# Designing a minibinder for an ArsR family regulator

The target is an ArsR family transcriptional regulator from Sulfobacillus. Its site combines helix and loop surfaces, with nonpolar side chains lying among polar and charged ones.

Target sequence: MTTEEVSILFKALSDQTRLRMVTLLSRREYCNCEFVSIFGISQPAISRHIARLKEARLIHERRPGQWIYYSLNPSTWDRLPSFSQILEDLGQHDAVILRTVDQAPGCPVPDHERH

Starting binder, 93 residues: DEVRRRETLELDNGEITINLYGKKEAELTINGRTFSSKHLDLNEDFYFLEFEFESAKTGEIEYLQLVIRKDASEDEIMAELVEAAEYILEQLQ

Backbone model:
């Protein structure tokens, strides 16, 4: 990775919410609605974070049905094995991540569409 | 369908008009461009309002999905639509 690419990456991850989002995505796919439930902010506010992660090429999306699922972009993260270790360490210590709710009452995501 | 609510906002980087047509449909007019919602029924309690647009930042088609309670007030829906329109305006820059 070039210095410029790494700089873009650090800018995208300089926010606690976005850093937690990619840490969660390292474990499985999530929908926008699930992030709304986890972080307690509005749906467009979550979409704004998603857009910043997509612009930095940190995440991908797929749409197998009505729902959009987000996942880590392997073309980026496979080039950053040391940073992936940071996400693993965060996942073991961050209180929000450790307490993550599998489903919120207001988020009717069908589990059978996940990878 | 009849317009139930209309809001117009003038922002530093553009003008937003929101038309809410009953609780199932909305139109966002952002700097003269109109983005119509797609209604997707989810279950007895929820539906999507979904907007499709091309991001000027990535050149890719983006989908903004708003999960709406069927018993939500028009004020609650309008608040979400205002934030959605502001977000789309940002992505068109």
């Amino acid at each position: 990775m070039t210095t410029e690419e790494v700089s873009i990456l650090f800018k995208a991850l300089s926010d606690q919410t976005r850093l937690r989002m990619v840490t969660l995505l390292s474990r499985r796919e999530y929908c926008n609605c699930e992030f709304v439930s986890i972080f307690g902010i509005s749906q467009p506010a979550i979409s704004r974070h998603i857009a910043r992660l997509k612009e930095a090429r940190l995440i991908h999306e797929r749409r197998p049905g009505q729902w959009i699922y987000y996942s880590l972009n392997p073309s980026t993260w496979d080039r950053l094995p040391s940073f992936s270790q940071i996400l693993e360490d965060l996942g073991q210590h961050d209180a929000v991540i450790l307490r993550t709710v599998d489903q919120a009452p207001g988020c009717p995501v069908p589990d059978h569409e996940r990878h | 369908d009849e317009v139930r609510r209309r809001e117009t906002l003038e922002l530093d980087n553009g003008e937003i008009t929101i038309n809410l047509y009953g609780k199932k449909e909305a139109e966002l007019t952002i700097n003269g461009r109109t983005f119509s919602s797609k209604h997707l029924d989810l279950n007895e309690d929820f539906y999507f309002l979904e907007f499709e647009f091309e991001s000027a930042k990535t050149g890719e088609i983006e989908y903004l999905q708003l999960v709406i309670r069927k018993d939500a007030s028009e004020d609650e829906i309008m608040a979400e639509l205002v934030e959605a329109a502001e977000y789309i305006l940002e992505q068109l820059q």

At the outset, the binder's strands lie against the target's Cys33, Gln43, Trp67 and Pro108, while its helix meets the target's Ser42, Pro44, Ser47 and Arg48. All structures and outcomes here are computed, so experiments might tell a different story. Each step edits the current lead, the best design so far.

## Step 1: L66H + E83D

The binder's strand residue Leu66 rests against target Gln43 and Pro44, while its helix residue Glu83 hydrogen-bonds to target Ser42 and touches Pro44. What happens with histidine and aspartate in their places?

Prediction: The pair is expected to diminish binding and is dropped. His66 loses target Pro44, and the shorter Asp83 loses the hydrogen bond. Either loss could be responsible.

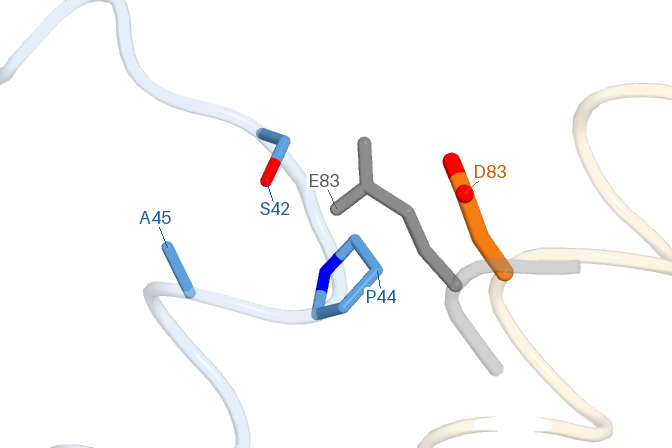
E83D beside target Ser42, Pro44 and Ala45, with the old side chain gray, the new one orange and target residues blue. The close-ups each come from a single predicted structure, whose polar contacts are dashed; some don't hold up in repeat predictions, and the text doesn't count them.

## Step 2: E86H

Glu86, on the binder's helix, only grazes target Arg48. Does histidine here make a difference?

Prediction: Modelled binding is essentially unchanged, so the starting design stays. His86 makes no lasting target contact, and the glutamate was probably contributing little.

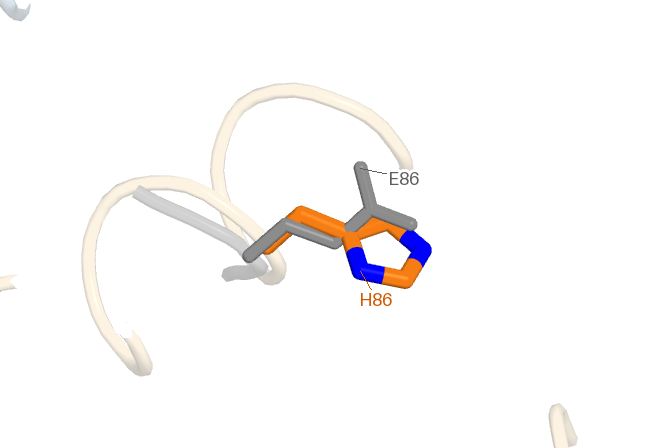
E86H, with no target residue near enough to draw.

## Step 3: L89Q

The binder's Leu89, also helical, has no stable contact with the target. What does a polar glutamine do here?

Prediction: The edit is predicted to leave binding about the same and is not kept. Gln89 also stays clear of the target, which likely explains the indifference.

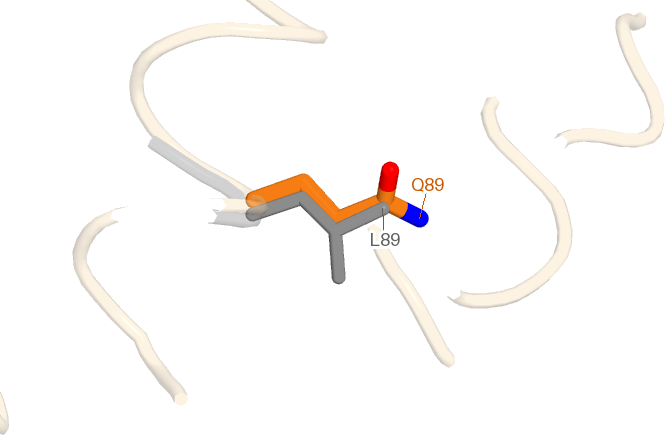
L89Q, with no target residue within drawing range.

## Step 4: E83F + Y87M

On the binder's helix, Glu83 bonds to target Ser42, and Tyr87 lies against target Ser47 and Arg48. How do nonpolar phenylalanine and methionine compare?

Prediction: Together they are predicted to diminish binding, and both are discarded. Met87 keeps the tyrosine's partners. Phe83 touches target Pro44 but cannot hydrogen-bond to Ser42 through its side chain, a plausible source of the cost.

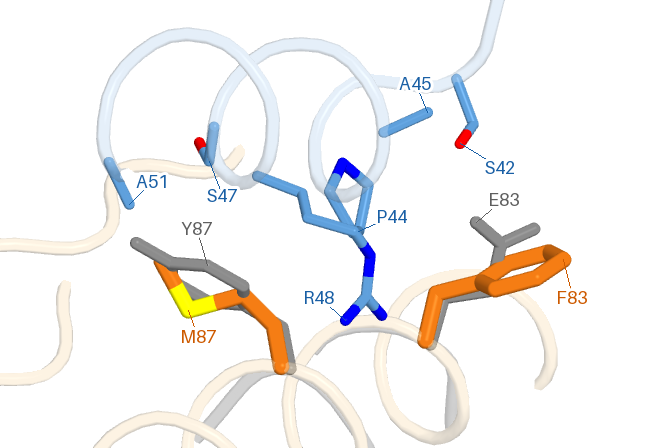
E83F and Y87M among target Ser42, Pro44, Ser47 and Arg48.

## Step 5: I61H + L66N

Along one binder strand, Ile61 has no regular target partner, whereas Leu66 meets target Gln43 and Pro44. What follows when both become polar?

Prediction: Computed binding diminishes, and the starting design stands. His61 finds no partner, and Asn66 only brushes the leucine's former neighbours. Elsewhere, binder Glu60 gains a salt bridge to target Lys54, while binder Phe46 leaves target Gly106. As in step 1, lost nonpolar contact with the proline may matter.

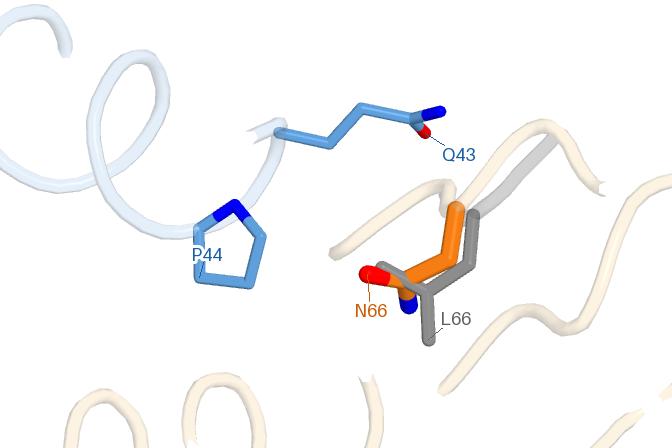
L66N next to target Gln43 and Pro44.

## Step 6: Y87F

The binder's Tyr87 leans on target Ser47 and Arg48. What is the effect of removing just its hydroxyl?

Prediction: This is predicted to boost binding, and Y87F enters the current lead. Phe87 keeps both contacts and adds target Ala51, whose methyl group may suit a less polar ring. Binder Glu90 also settles against target Arg48, and binder Glu62 forms a salt bridge with target Lys54, though near the target's like-charged Glu61.

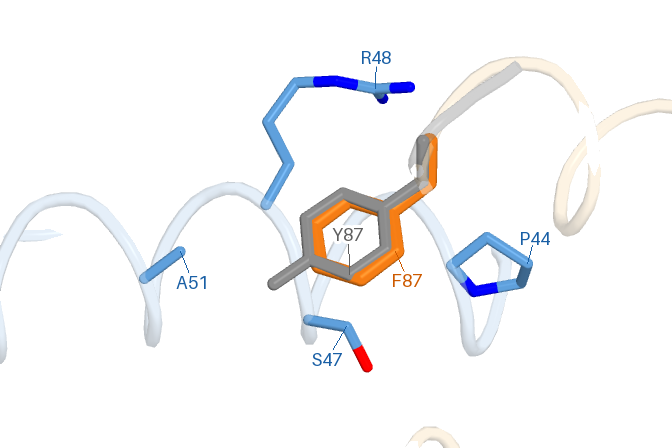
Y87F with target Pro44, Ser47, Arg48 and Ala51.

## Step 7: E50Y + V67H

In the binder's strands, Glu50 forms a salt bridge with target Arg63. Val67 nestles against target Cys33, Trp67 and Pro108, with a backbone hydrogen bond to Gln43. How do tyrosine and histidine fare?

Prediction: They are predicted to diminish binding sharply and are rejected. The binder cannot be placed reliably, so its new contacts are unknown. Removing the charge or crowding a polar ring into the valine's space could each be costly.

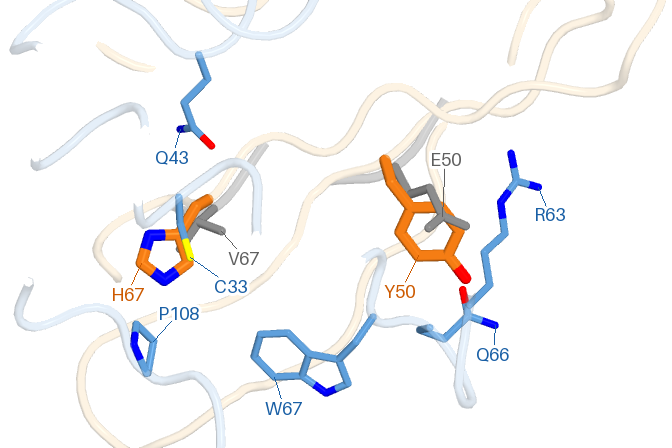
E50Y and V67H with target Cys33, Gln43, Arg63, Trp67 and Pro108.

## Step 8: E62H + E83Y

The binder's strand residue Glu62 pairs with target Lys54, and its Glu83 bonds to target Ser42. What if rings replace both acids?

Prediction: The exchange is expected to diminish binding, so the current lead holds. His62 touches target Ala51 and Tyr83 touches target Pro44, but the salt bridge and hydrogen bond are gone. Ring contacts apparently do not make up the difference.

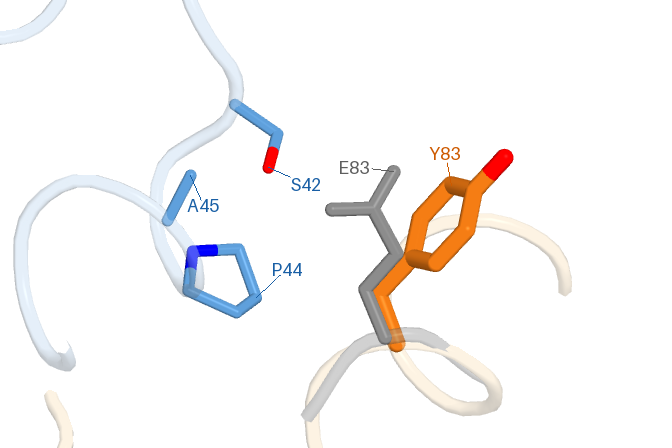
E83Y near target Ser42, Pro44 and Ala45.

## Step 9: V67N

The binder's Val67 sits among target Cys33, Trp67 and Pro108. What does asparagine, similar in size but polar, do there?

Prediction: Computed binding holds roughly level, and valine stays. Asn67 gives up those contacts but retains the backbone hydrogen bond to target Gln43. The contacts do not readily explain why the loss is tolerated.

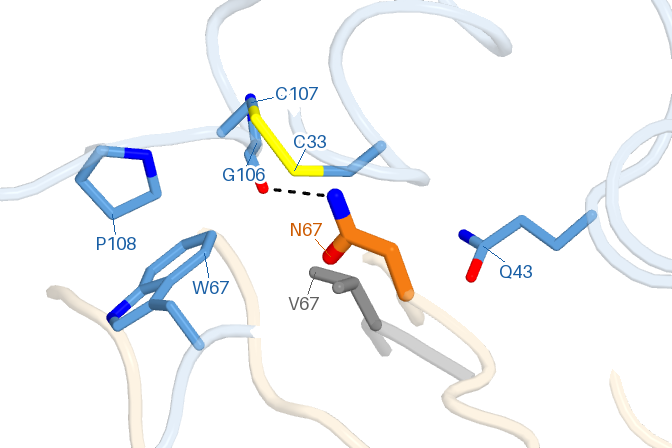
V67N amid target Cys33, Gln43, Trp67 and Pro108.

## Step 10: N43D + V67M

The binder's strand residue Asn43 skims target Pro108, while its Val67 contacts target Cys33, Trp67 and Pro108. What comes of an acid at the first position and a longer side chain at the second?

Prediction: The combination is predicted to boost binding, and both edits join the current lead. Asp43 remains peripheral. Met67 keeps target Cys33, Pro108 and the backbone bond to Gln43, but leaves Trp67. Binder Glu80 gains a hydrogen bond to target Gln43. Flexible methionine may fit better, although neither edit is tested alone.

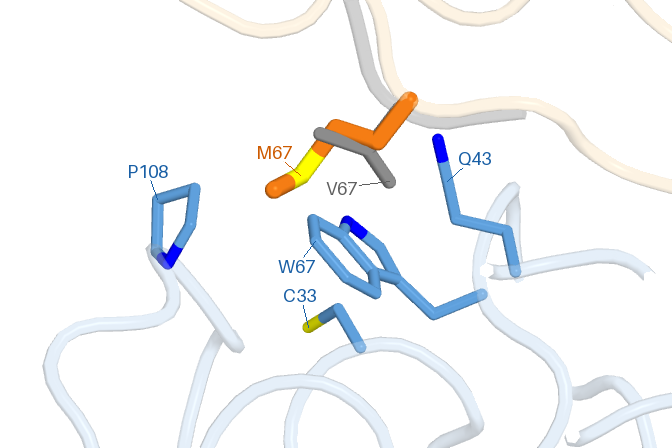
V67M with target Cys33, Gln43, Trp67 and Pro108.

## Step 11: Q65Y + A84I

The binder's strand residue Gln65 hydrogen-bonds to the backbone of target Gln66 and touches Ile68. Its helix residue Ala84 lightly meets target Pro44. What happens when both grow?

Prediction: Modelled binding diminishes greatly, and neither edit survives. No trustworthy arrangement of the complex emerges. A lost hydrogen bond or crowding near the proline are possible causes.

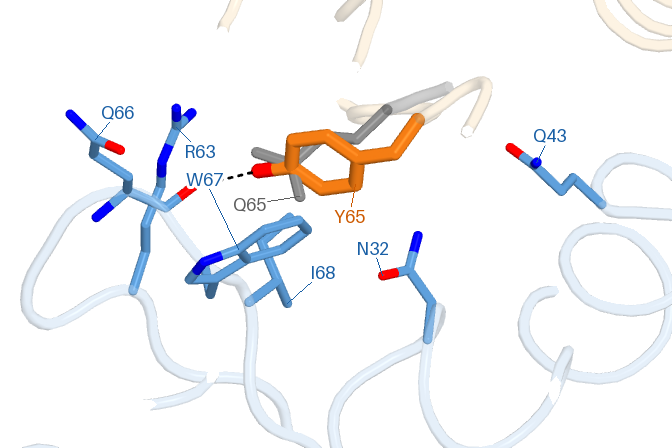
Q65Y with target Arg63, Gln66, Trp67 and Ile68.

## Step 12: F46A

Phe46, on a binder strand, rests on target Pro108. How much does its ring matter?

Prediction: Trimming it is predicted to leave binding much as it was, and the edit is not adopted. Ala46 has no persistent target contact, suggesting that the ring's contribution is small.

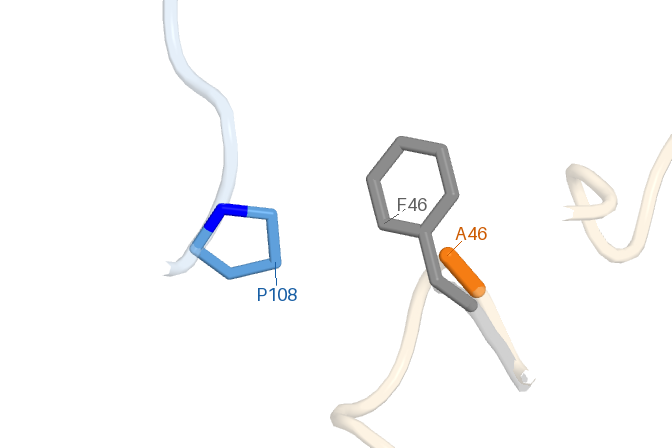
F46A beside target Pro108.

## Step 13: E83D

The binder's Glu83 still engages target Ser42 and Pro44. What if the only edit shortens it by one carbon?

Prediction: That alone is predicted to diminish binding, so glutamate remains. Asp83 preserves the charge and the proline contact but loses the hydrogen bond to target Ser42. Reach appears to be what counts.

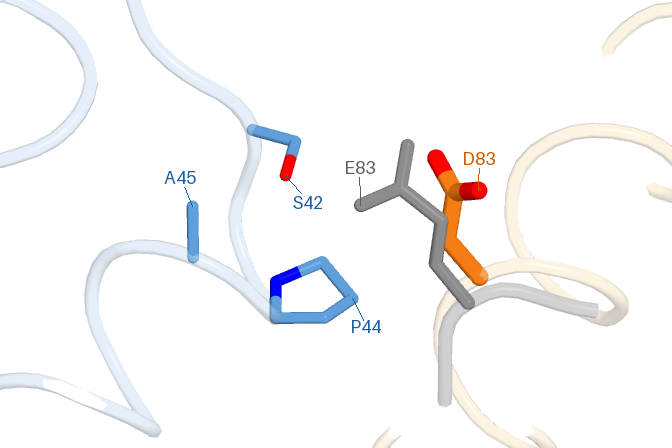
E83D alongside target Ser42, Pro44 and Ala45.

## Step 14: F46Y + Q91E

The binder's Phe46 touches target Pro108, and its helix residue Gln91 just reaches target Ala51 and Glu55. What do an added hydroxyl and a negative charge bring?

Prediction: They are expected to boost binding, and the current lead takes both. Tyr46 keeps the proline contact. Glu91 forms a salt bridge with target Arg52, which may outweigh repulsion from target Glu55 and the loss of binder Glu80's hydrogen bond. The two edits' shares cannot be separated.

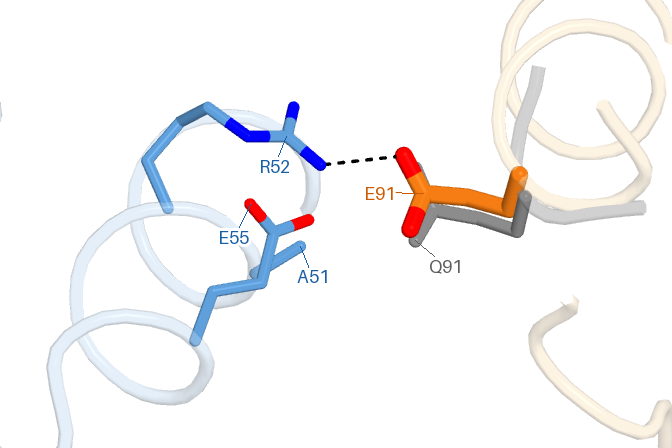
Q91E with target Ala51, Arg52 and Glu55.

## Step 15: D43F + E83S

The binder's Asp43 grazes target Pro108, while its Glu83 bonds to target Ser42. How does the design respond to phenylalanine and serine there?

Prediction: The pair is predicted to diminish binding severely and is set aside. Phe43 now lies on target Pro108, but binder Tyr46 and Met67 lose that contact. Ser83 touches target Pro44 yet seems too short to bond with Ser42. Both disruptions may contribute.

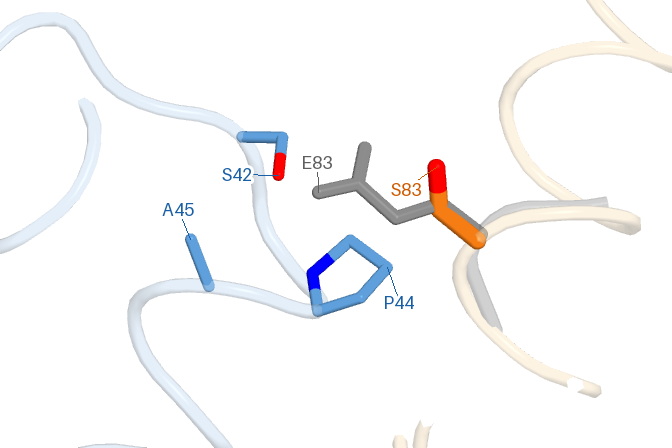
E83S near target Ser42, Pro44 and Ala45.

## Step 16: A84S + E90K

On the binder's helix, Ala84 brushes target Pro44, and Glu90 makes a salt bridge with target Arg48. What results from a small polar edit plus a charge reversal?

Prediction: Computed binding scarcely moves, and the current lead is retained. Ser84 stays marginal, and Lys90 has no steady partner. The bridge may be worth little, or new contacts from binder Tyr63 and Leu66 to target Ile68 and Gln43 may compensate.

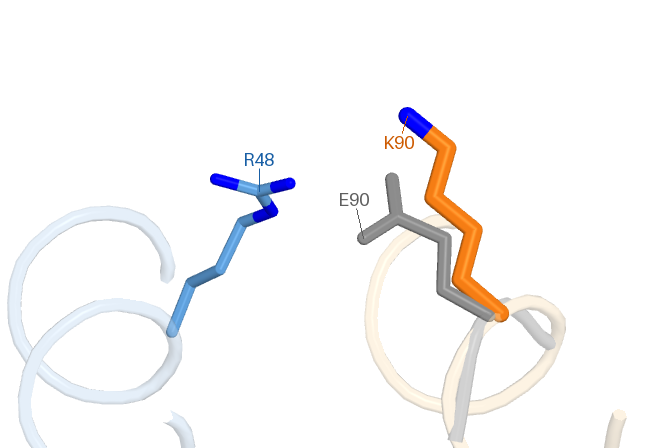
E90K beside target Arg48.

## Step 17: E62G + F87M

The binder's Glu62 lies between target Lys54 and Glu61, and its Phe87 covers target Ser47, Arg48 and Ala51. Where do glycine and methionine leave things?

Prediction: Binding is predicted to stay about level, so neither is carried forward. Gly62 loses the salt bridge, and Met87 loses target Ala51. Relief from like-charge repulsion, plus new contacts with target Gln66 and Ile68, may offset this.

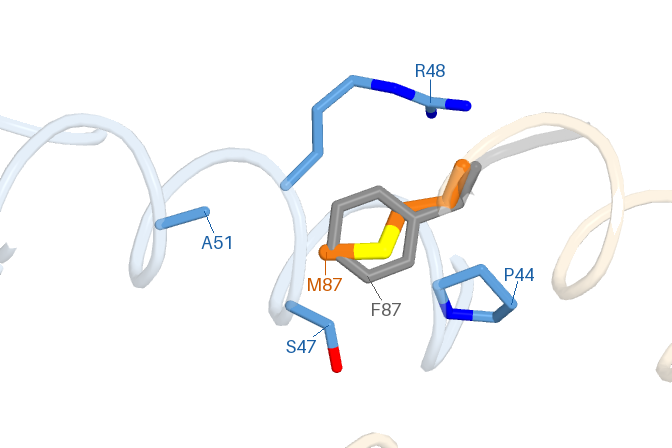
F87M with target Pro44, Ser47, Arg48 and Ala51.

## Step 18: L40K + M67I

The binder's strand residue Leu40 skims target Arg63 and Gln66, while its Met67 meets target Cys33 and Pro108. What do lysine and a branched isoleucine change?

Prediction: They are expected to diminish binding and are left out. Lys40 only grazes target Gln66. Ile67 keeps the backbone bond and touches target Cys33, Gln43 and Trp67 but not Pro108, while binder Phe48 loses target Trp67. Altered packing or positive charge near target Arg63 could be responsible.

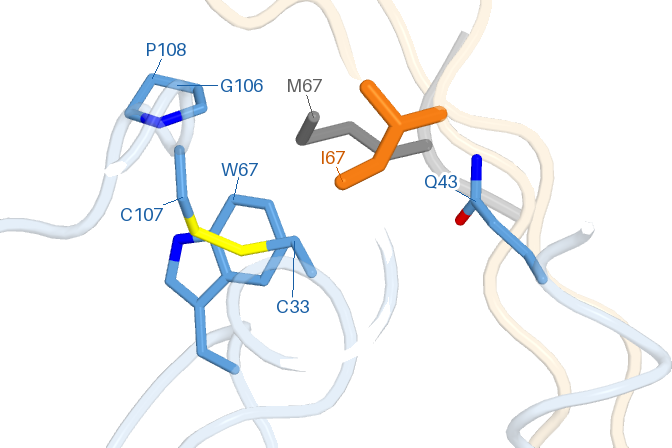
M67I among target Cys33, Gln43, Trp67 and Pro108.

## The final design: N43D + F46Y + V67M + Y87F + Q91E

The best design overall comes from step 14. Together, its edits are predicted to boost binding greatly over the start.

Final sequence: DEVRRRETLELDNGEITINLYGKKEAELTINGRTFSSKHLDLDEDYYFLEFEFESAKTGEIEYLQLMIRKDASEDEIMAELVEAAEFILEELQ

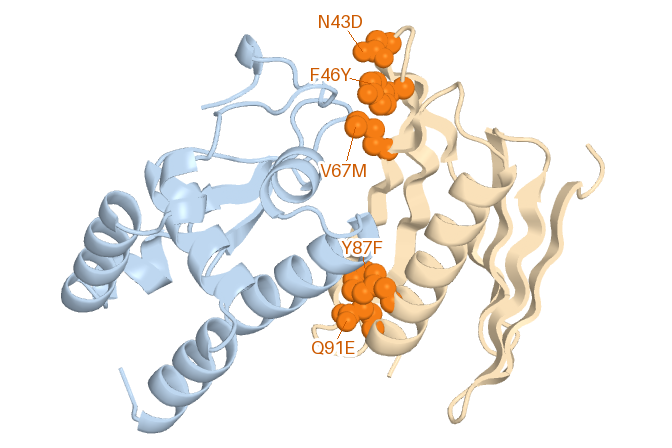
The final complex, with the target pale blue, the binder pale orange and side chains that differ from the start as orange spheres.

## What does this target want from a binder?

On the binder's helix, the predictions favor glutamate at 83, long enough to reach target Ser42, and phenylalanine over tyrosine at 87, against target Ser47, Arg48 and Ala51. Single edits support both choices. Binder Glu91, facing target Arg52, is favored together with Tyr46.

On the binder's strands, they favor flexible Met67 against target Cys33 and Pro108, with the caveat that it arrives alongside Asp43. The best design also keeps nonpolar Leu66 on target Pro44, Leu42 and Phe48 on target Trp67, acidic Glu50 by target Arg63, and Gln65 bonded to the target's backbone.

The predictions argue against replacing binder Glu83 and, from paired edits only, against polar residues at 66 and the bulkier combinations E50Y + V67H and Q65Y + A84I. Binder positions 46, 86, 89 and 90 appear more forgiving, so even a visible contact or salt bridge need not be essential to predicted binding.